A tyrosine on a loop, next to an aspartate, marked the site on this target, an ASCH domain-containing protein from Eubacteriales. The binder was an antibody Fv. All structures and outcomes here were computed, and none was measured.

Target: MKEGYKLEDTIILNGKVGWVNTGDDADSIIGIQNIQKVKRFSGEEIVVSNDGFAFSKEMESRCGWLDRYASIQMLTGDTPIDMDHIDETKIVSMEGITESEYYHRYSDYTGYLWTEEEFKCGGHDLLKILEGNMGKYIHIEIELYSRC

Starting Fv: VH: EVQLQESGPSLVKPSQTLSLTCSVTGDSVTSNSQSWIRKFPGNKLEYMGYINKDGNPNYHPSLKSRISITRDTSKNQYYLQLNSVTTEDTATYYCASPKDIVWGAGTTVTVSS VL: DIVLTQSPATLSVTPGDSVSLSCRASQSVRFFLHWYQQKSHESPRLLIKYAHKLASGIPSRFSGSGSGTDFTLSINSVETEDFGMYFCQQVYDDNPTFGGGTKLEIK

Predicted complex (target, then binder):
Amino acid sequence: MKEGYKLEDTIILNGKVGWVNTGDDADSIIGIQNIQKVKRFSGEEIVVSNDGFAFSKEMESRCGWLDRYASIQMLTGDTPIDMDHIDETKIVSMEGITESEYYHRYSDYTGYLWTEEEFKCGGHDLLKILEGNMGKYIHIEIELYSRC
Amino acid sequence: EVQLQESGPSLVKPSQTLSLTCSVTGDSVTSNSQSWIRKFPGNKLEYMGYINKDGNPNYHPSLKSRISITRDTSKNQYYLQLNSVTTEDTATYYCASPKDIVWGAGTTVTVSS
Amino acid sequence: DIVLTQSPATLSVTPGDSVSLSCRASQSVRFFLHWYQQKSHESPRLLIKYAHKLASGIPSRFSGSGSGTDFTLSINSVETEDFGMYFCQQVYDDNPTFGGGTKLEIK
């Protein structure tokens, strides 16, 4: 527990890393597929699209990502993650201040305006970490803290 | 629905200029970029260039010295000119709309004496 | 240029088999990659747009996956109409490039 911070929520995601459709052709966001509900500390559930949990969009719009301290633990694998038989040495942990930044990039060739994101916890870009695990199964536990 | 149709000669002599027309229906040539792509014997595809919505062309560097892409907004057409052709320019030529991801039927051009 | 390398060059299968075709980019193109099928004397047919989105009118046995530099086109239970050439195209930059193609043929 961080001194001067209060735990606000714990978000648990379990599923498969993949692209989640959020709208038109160029509006795919990296996320967690094969997940229909998100478990929270309060017991509340977030109903996500049939395509899955669009990570940055859902964390910001529904989970209160911005201006927080986060503690994140991740486990990846080539098969569904069995939490009853985990190898604790394979858990990847990170923590720090949450940040996000949006950039727009115009493609002259296609005529589309792309949105690019930085989505960070303690300087680690979570979207790039998820992309690096494309097609793998993942279990993520996220504790979100706010200042007292 | 956007549709594209290539037209032009099927035979061009070496050292001549290859000229092709793409007729566009279902949208304006000024709405988005319009491109030219060719397929060589042996099934290799090559991007050649495009003309953007503002009328500014962009060319693949390997063709830049001898390619020209232009348009006529009143006819809703855009054009390919390839100068100083050789037998290596024998290919099927396609016009394509990158935004809609639509291709024309293609026109086969043989460069031969 | 961003180089796209498709493998294998030729894939021989029996109808009913499931197959995967690979496209690898020389640098990240994120999800800006299209897959096409082309049969003899036809224009390319769009199968998958933007890495994973099935194009209109394409059977659900086709699917696309991958991101960055490593992309896969999958065909679940190949049908006789599926034999032909398959190409990937990147549209990440303003100099789009194509892969060299994979020929899917009957065994």
């Amino acid at each position: 527990m961080k001194e001067g911070y209060k735990l606000e929520d714990t978000i648990i995601l379990n599923g498969k890393v993949g692209w989640v459709n959020t709208g038109d052709d160029a509006d795919s966001i990296i996320g967690i597929q094969n997940i229909q509900k998100v478990k929270r500390f309060s017991g509340e559930e977030i109903v996500v699209s049939n395509d899955g949990f669009a990570f940055s969009k859902e964390m910001e719009s529904r989970c209160g990502w911005l201006d927080r301290y986060a503690s994140i633990q991740m486990l990846t694998g080539d098969t569904p993650i069995d939490m009853d038989h985990i190898d604790e040495t394979k858990i990847v942990s990170m923590e720090g201040i949450t940040e996000s930044e949006y950039y727009h990039r115009y493609s002259d060739y296609t005529g589309y305006l792309w949105t690019e994101e930085e989505f960070k916890c303690g300087g680690h870009d979570l979207l790039k970490i998820l992309e690096g695990n494309m097609g793998k199964y993942i279990h993520i536990e996220i504790e979100l803290y706010s200042r007292c | 629905e956007v549709q594209l149709q290539e037209s032009g000669p099927s035979l061009v002599k070496p050292s001549q200029t290859l000229s092709l027309t793409c007729s566009v229906t279902g949208d304006s040539v000024t709405s988005n970029s319009q491109s030219w792509i060719r397929k060589f014997p042996g099934n290799k595809l090559e991007y050649m260039g495009y003309i953007n919505k503002d009328g500014n062309p962009n060319y693949h560097p390997s063709l830049k010295s001898r390619i020209s892409i232009t348009r006529d907004t009143s006819k809703n057409q855009y054009y390919l000119q390839l100068n100083s052709v050789t037998t290596e320019d024998t290919a099927t030529y396609y016009c394509a709309s990158p935004k809609d991801i639509v291709w024309g039927a293609g026109t086969t051009v043989t460069v031969s004496s | 240029d961003i180089v796209l390398t498709q493998s294998p060059a030729t894939l021989s299968v029996t109808p009913g088999d499931s197959v995967s075709l690979s496209c690898r980019a020389s640098q990240s193109v994120r999800f800006f990659l299209h897959w096409y099928q082309q049969k003899s004397h036809e224009s390319p047919r769009l199968l998958i747009k933007y890495a994973h989105k099935l194009a209109s009118g394409i059977p659900s046995r086709f699917s696309g996956s991958g991101s960055g530099t490593d992309f896969t086109l999958s065909i679940n239970s190949v049908e006789t109409e599926d034999f032909g050439m398959y190409f990937c195209q990147q549209v990440y930059d303003d100099n789009p490039t194509f892969g060299g193609g994979t020929k899917l043929e009957i065994k």

Numbering runs sequentially along each chain. Binder residues are labelled heavy or light, and all others belong to the target, including that tyrosine, Y109. Each mutant was made from and compared with the incumbent, the best design so far.

## Mutant 1

Heavy P98K replaced a CDR-H3 proline resting against Y109, and light F32L a CDR-L1 phenylalanine against W114. The mutant fell far below the incumbent in predicted binding. It could not be placed reliably on the target, so its contacts offered no explanation. Both edits had exchanged a ring for a more flexible side chain.

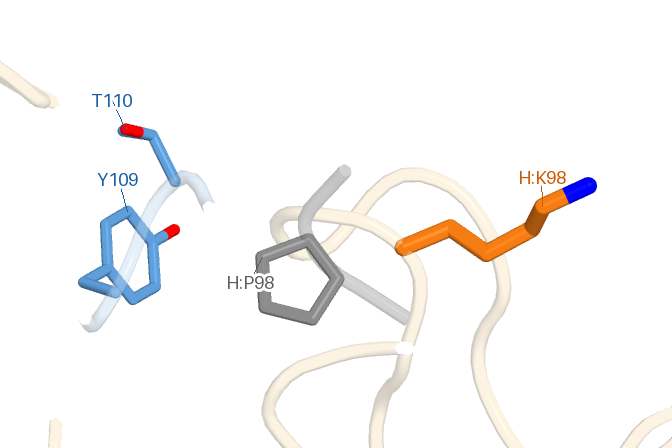
Heavy P98K near Y109 and T110, with the old side chain gray, the new one orange and target residues blue. These views use one predicted model apiece and draw its polar contacts as dashes; the text counts only contacts that most of the models share.

## Mutant 2

Heavy K99P changed the CDR-H3 lysine beside Y112, while light F32S removed the ring against W114. The pair left the predicted hold looser. The proline still met Y112, but the serine only grazed W114, and light R30 lost its salt bridge to E116. Serine was probably too small to cover a tryptophan face.

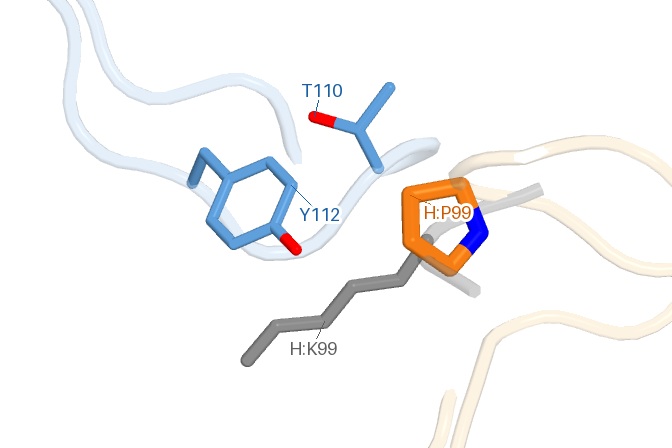
Heavy K99P with Y112 and T110.

## Mutant 3

Heavy N52R replaced a CDR-H2 asparagine hydrogen-bonded to D108, and heavy P98L the proline against Y109. With both present, the modelled hold loosened greatly, and no dependable pose emerged. Arginine can pair with aspartate, but only where its length fits; crowding by either larger residue was one possible cause.

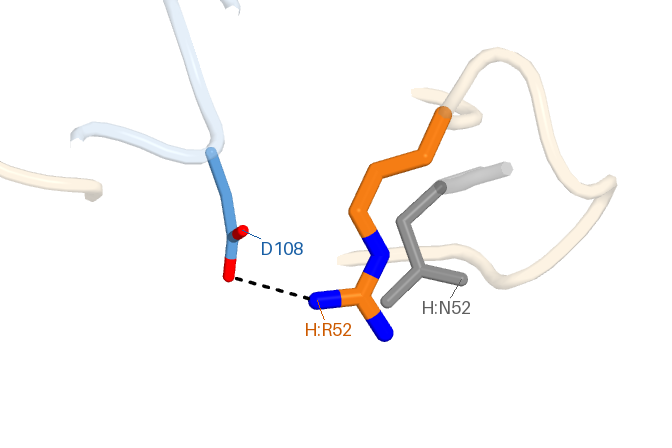
Heavy N52R beside D108.

## Mutant 4

Light F31Y added a hydroxyl to the CDR-L1 ring touching W19 and A26. Light Y92S shortened a CDR-L3 residue that lay against R105 and bonded to it through the backbone. The target was predicted to be held about equally tightly, and the incumbent stayed. Light Y31 kept both contacts and added a hydrogen bond to the A26 backbone, while light S92 left R105 and merely brushed W114. Gain and loss may have cancelled.

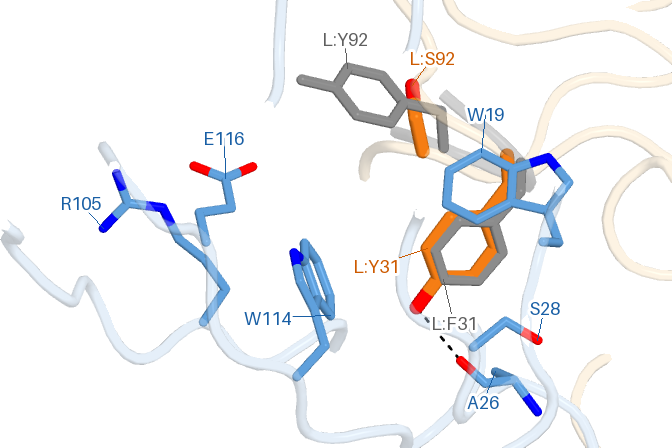
Light F31Y and Y92S among W19, A26, S28, R105, W114 and E116.

## Mutant 5

Light R30K altered the CDR-L1 salt bridge partner of E116. Light D94T replaced a CDR-L3 aspartate that bonded to the backbone of D108 and Y109, close to the like charge of D108. This mutant roughly matched the incumbent in predicted binding and was set aside. The lysine scarcely reached E116 and the threonine made no lasting contact, but light Y92 gained W114 and a hydrogen bond to E116. Those contacts, with relief of charge repulsion, perhaps offset the losses.

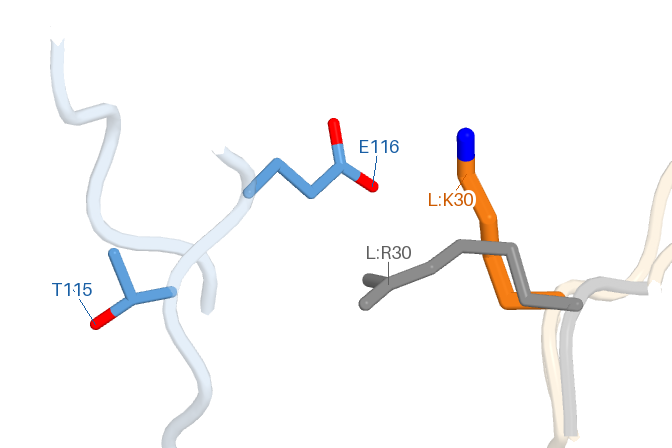
Light R30K near T115 and E116.

## Mutant 6

Heavy S35L enlarged a CDR-H1 serine that just reached Y109, and heavy K99W replaced the lysine against Y112. Together they loosened the computed hold. The leucine met Y109, and the tryptophan lay against T110 and G111, bonding to the T110 backbone, while light V91 lost T110. The added bulk may have displaced contacts that fitted better.

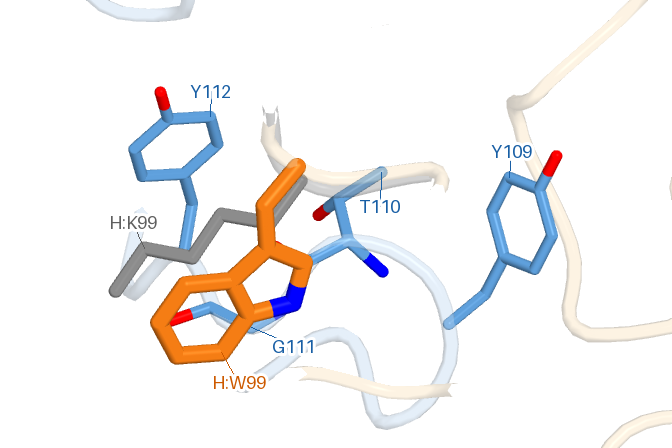
Heavy K99W with Y109, T110, G111 and Y112.

## Mutant 7

Heavy S33T added a methyl to a CDR-H1 residue that touched Y109 and bonded to the D108 backbone. Light D93G removed a CDR-L3 side chain that skimmed Y109. With these edits the predicted hold tightened, and the mutant became the incumbent. The threonine kept the serine's contacts, and the glycine backbone bonded to S107. Light Y92 traded its R105 bond for W114 and E116, as in mutant 5, so that shift alone seemed insufficient. Glycine's freedom, or one less negative charge near D108, may have helped.

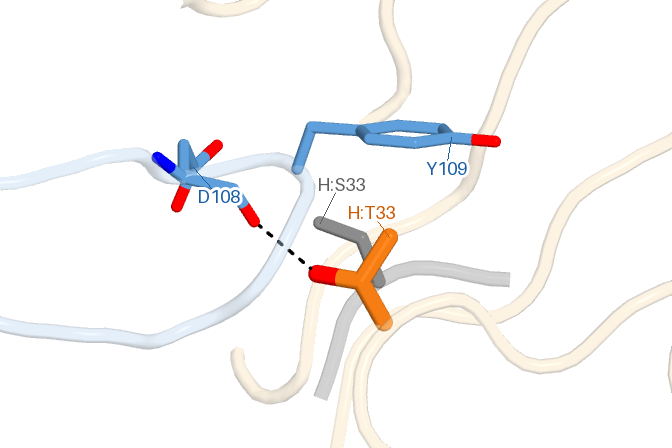
Heavy S33T beside D108 and Y109.

## Mutant 8

Light F32R replaced the ring against W114, and light H52R a CDR-L2 histidine that touched W19 and hydrogen-bonded to S28. The target was predicted to be held far more weakly. Light R32 still met W114 and bonded to the A26 backbone, but light R52 hardly reached N21 and S28, and light G66 lost its backbone bond to W19. Long, charged chains were probably poor substitutes for rings beside these tryptophans.

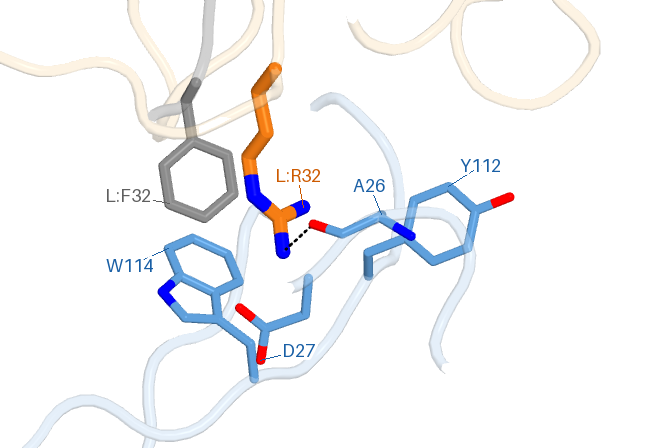
Light F32R with A26, D27, Y112 and W114.

## Mutant 9

Light F31N replaced the ring now touching W19, A26 and S28, and light A51V enlarged a CDR-L2 residue with no steady contact. The mutant outperformed the incumbent in predicted binding and took its place. The asparagine kept W19 and bonded to the A26 backbone, and the valine also reached W19. Heavy S35 gained a hydrogen bond to Y109, though light R30 lost its salt bridge. A smaller polar residue and a larger nonpolar one plausibly fitted W19 better as a pair.

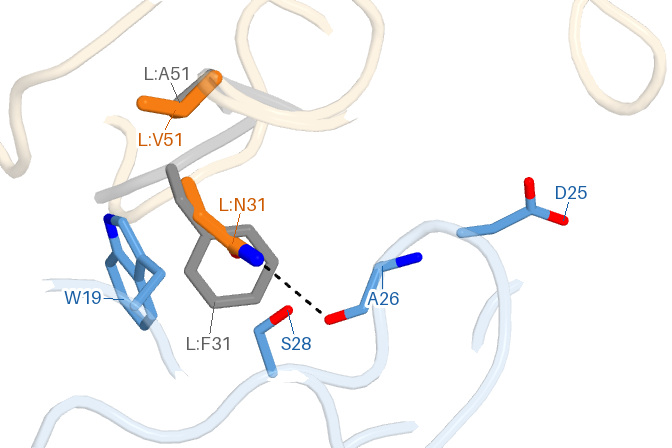
Light F31N and A51V with W19, D25, A26 and S28.

## Mutant 10

Light H52Y changed the histidine at W19 and S28, and light N95E a CDR-L3 residue without steady target contact. These edits left the modelled hold tighter and were carried forward. The tyrosine retained W19 and the S28 hydrogen bond while also resting against S28, and light K53 gained a bond to N21. The glutamate stayed clear of the target, making the larger ring the likelier contributor, though it was not tested alone.

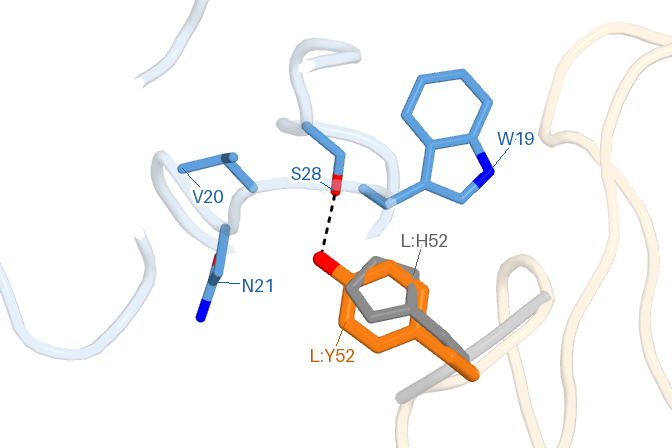
Light H52Y with W19, V20, N21 and S28.

## Mutant 11

Light Y52R replaced that tyrosine at W19 and S28, and light V91A trimmed a CDR-L3 valine against Y109 and T110. With both present, the predicted hold loosened sharply. The arginine bonded to N21 and the W19 backbone but left S28. The alanine lost T110, and heavy S35 and heavy Y47 lost Y109. New hydrogen bonds apparently could not repay the poorer packing.

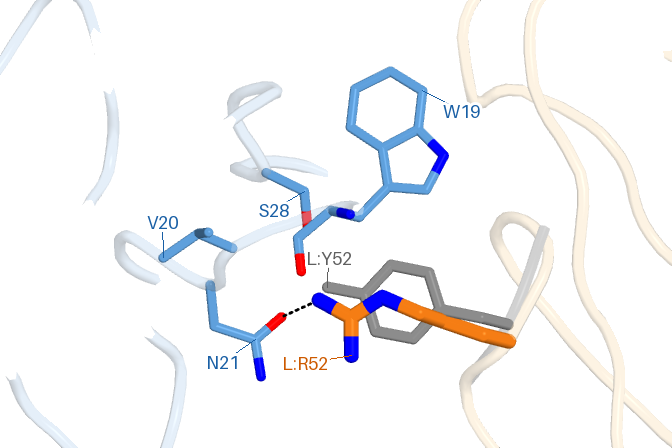
Light Y52R with W19, V20, N21 and S28.

## Mutant 12

Heavy T33S restored the original serine at D108 and Y109. Light N31P replaced the asparagine that touched W19 and bonded to A26. The target was expected to be held much more weakly. The serine kept the same contacts, whereas the proline only leaned on A26, and light Y52 lost its S28 bond. Proline, which constrains the backbone and donates no hydrogen bond, was the more likely cause.

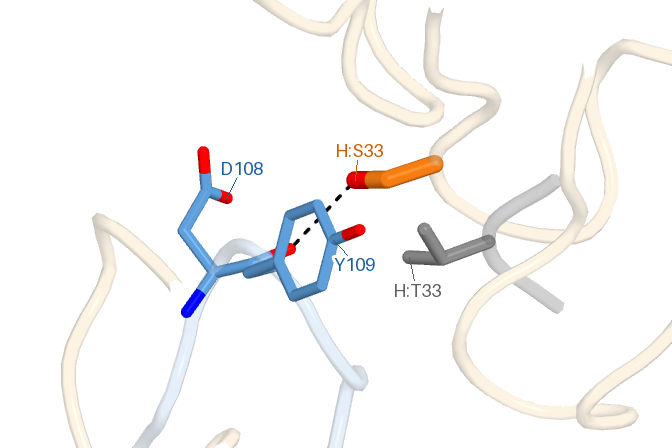
Heavy T33S beside D108 and Y109.

## Mutant 13

Heavy Y50N removed a CDR-H2 ring that touched D108 and Y109 and hydrogen-bonded to D108. Light F32L replaced the ring now spanning A26, Y112 and W114. This mutant greatly underperformed the incumbent in predicted binding. The asparagine still met Y109 and bonded to its backbone, but both it and heavy N52 lacked bonds to D108. The leucine kept only W114. Neither smaller residue seemed able to bridge several partners.

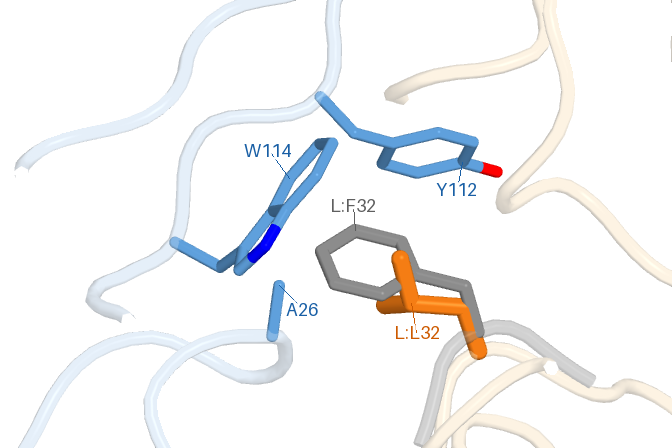
Light F32L with A26, Y112 and W114.

## Mutant 14

Heavy P98T replaced the proline against Y109. Light K53D reversed the charge of a CDR-L2 lysine bonded to N21 and the backbone of G23, D25 and D27. The pair left the computed hold far looser. The threonine still touched Y109, but heavy S35 and heavy Y47 lost it, and the aspartate made no stable contact. The acidic loop probably repelled this aspartate, and losing the proline may have unsettled the fit around Y109.

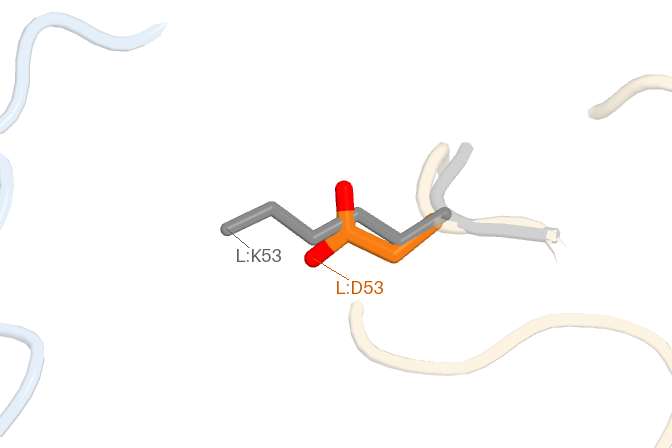
Light K53D, with the old binder laid onto the new pose and no target residue close enough to draw.

## What the target wants

The best design was mutant 10, carrying heavy S33T and light F31N, A51V, H52Y, D93G and N95E. Its predicted binding was far better than the start's, and its interface was modelled with confidence.

Final Fv: VH: EVQLQESGPSLVKPSQTLSLTCSVTGDSVTSNTQSWIRKFPGNKLEYMGYINKDGNPNYHPSLKSRISITRDTSKNQYYLQLNSVTTEDTATYYCASPKDIVWGAGTTVTVSS VL: DIVLTQSPATLSVTPGDSVSLSCRASQSVRNFLHWYQQKSHESPRLLIKYVYKLASGIPSRFSGSGSGTDFTLSINSVETEDFGMYFCQQVYGDEPTFGGGTKLEIK

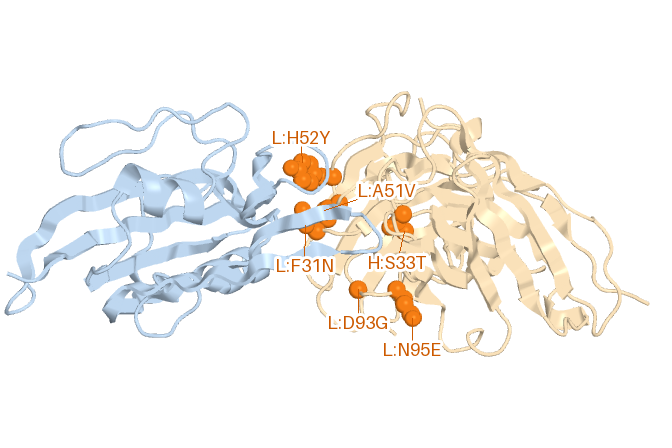
The final complex, with the target pale blue, the binder pale orange and side chains that differ from the start as orange spheres.

Because edits came in pairs, preferences at single positions remain inferences. The predictions favored enclosing Y109 with heavy T33, S35, Y47, Y50 and P98 and light V91 and P96, while heavy Y50 and N52 supplied neutral hydrogen bonds to D108. Near that aspartate, glycine at light 93 accompanied a gain.

At W114 they favored phenylalanine at light 32, since every mutant replacing it fared worse. Around W19 they favored asparagine at light 31, valine at light 51 and tyrosine at light 52, and for the acidic loop from G23 to D27, lysine at light 53. The salt bridge to E116 appeared dispensable.

The predictions argued against replacing heavy P98, adding bulk at heavy 35 and 99 together, or shrinking heavy Y50 or light V91. They also disfavored arginine at position 52 of either chain, proline at light 31 and a negative charge at light 53.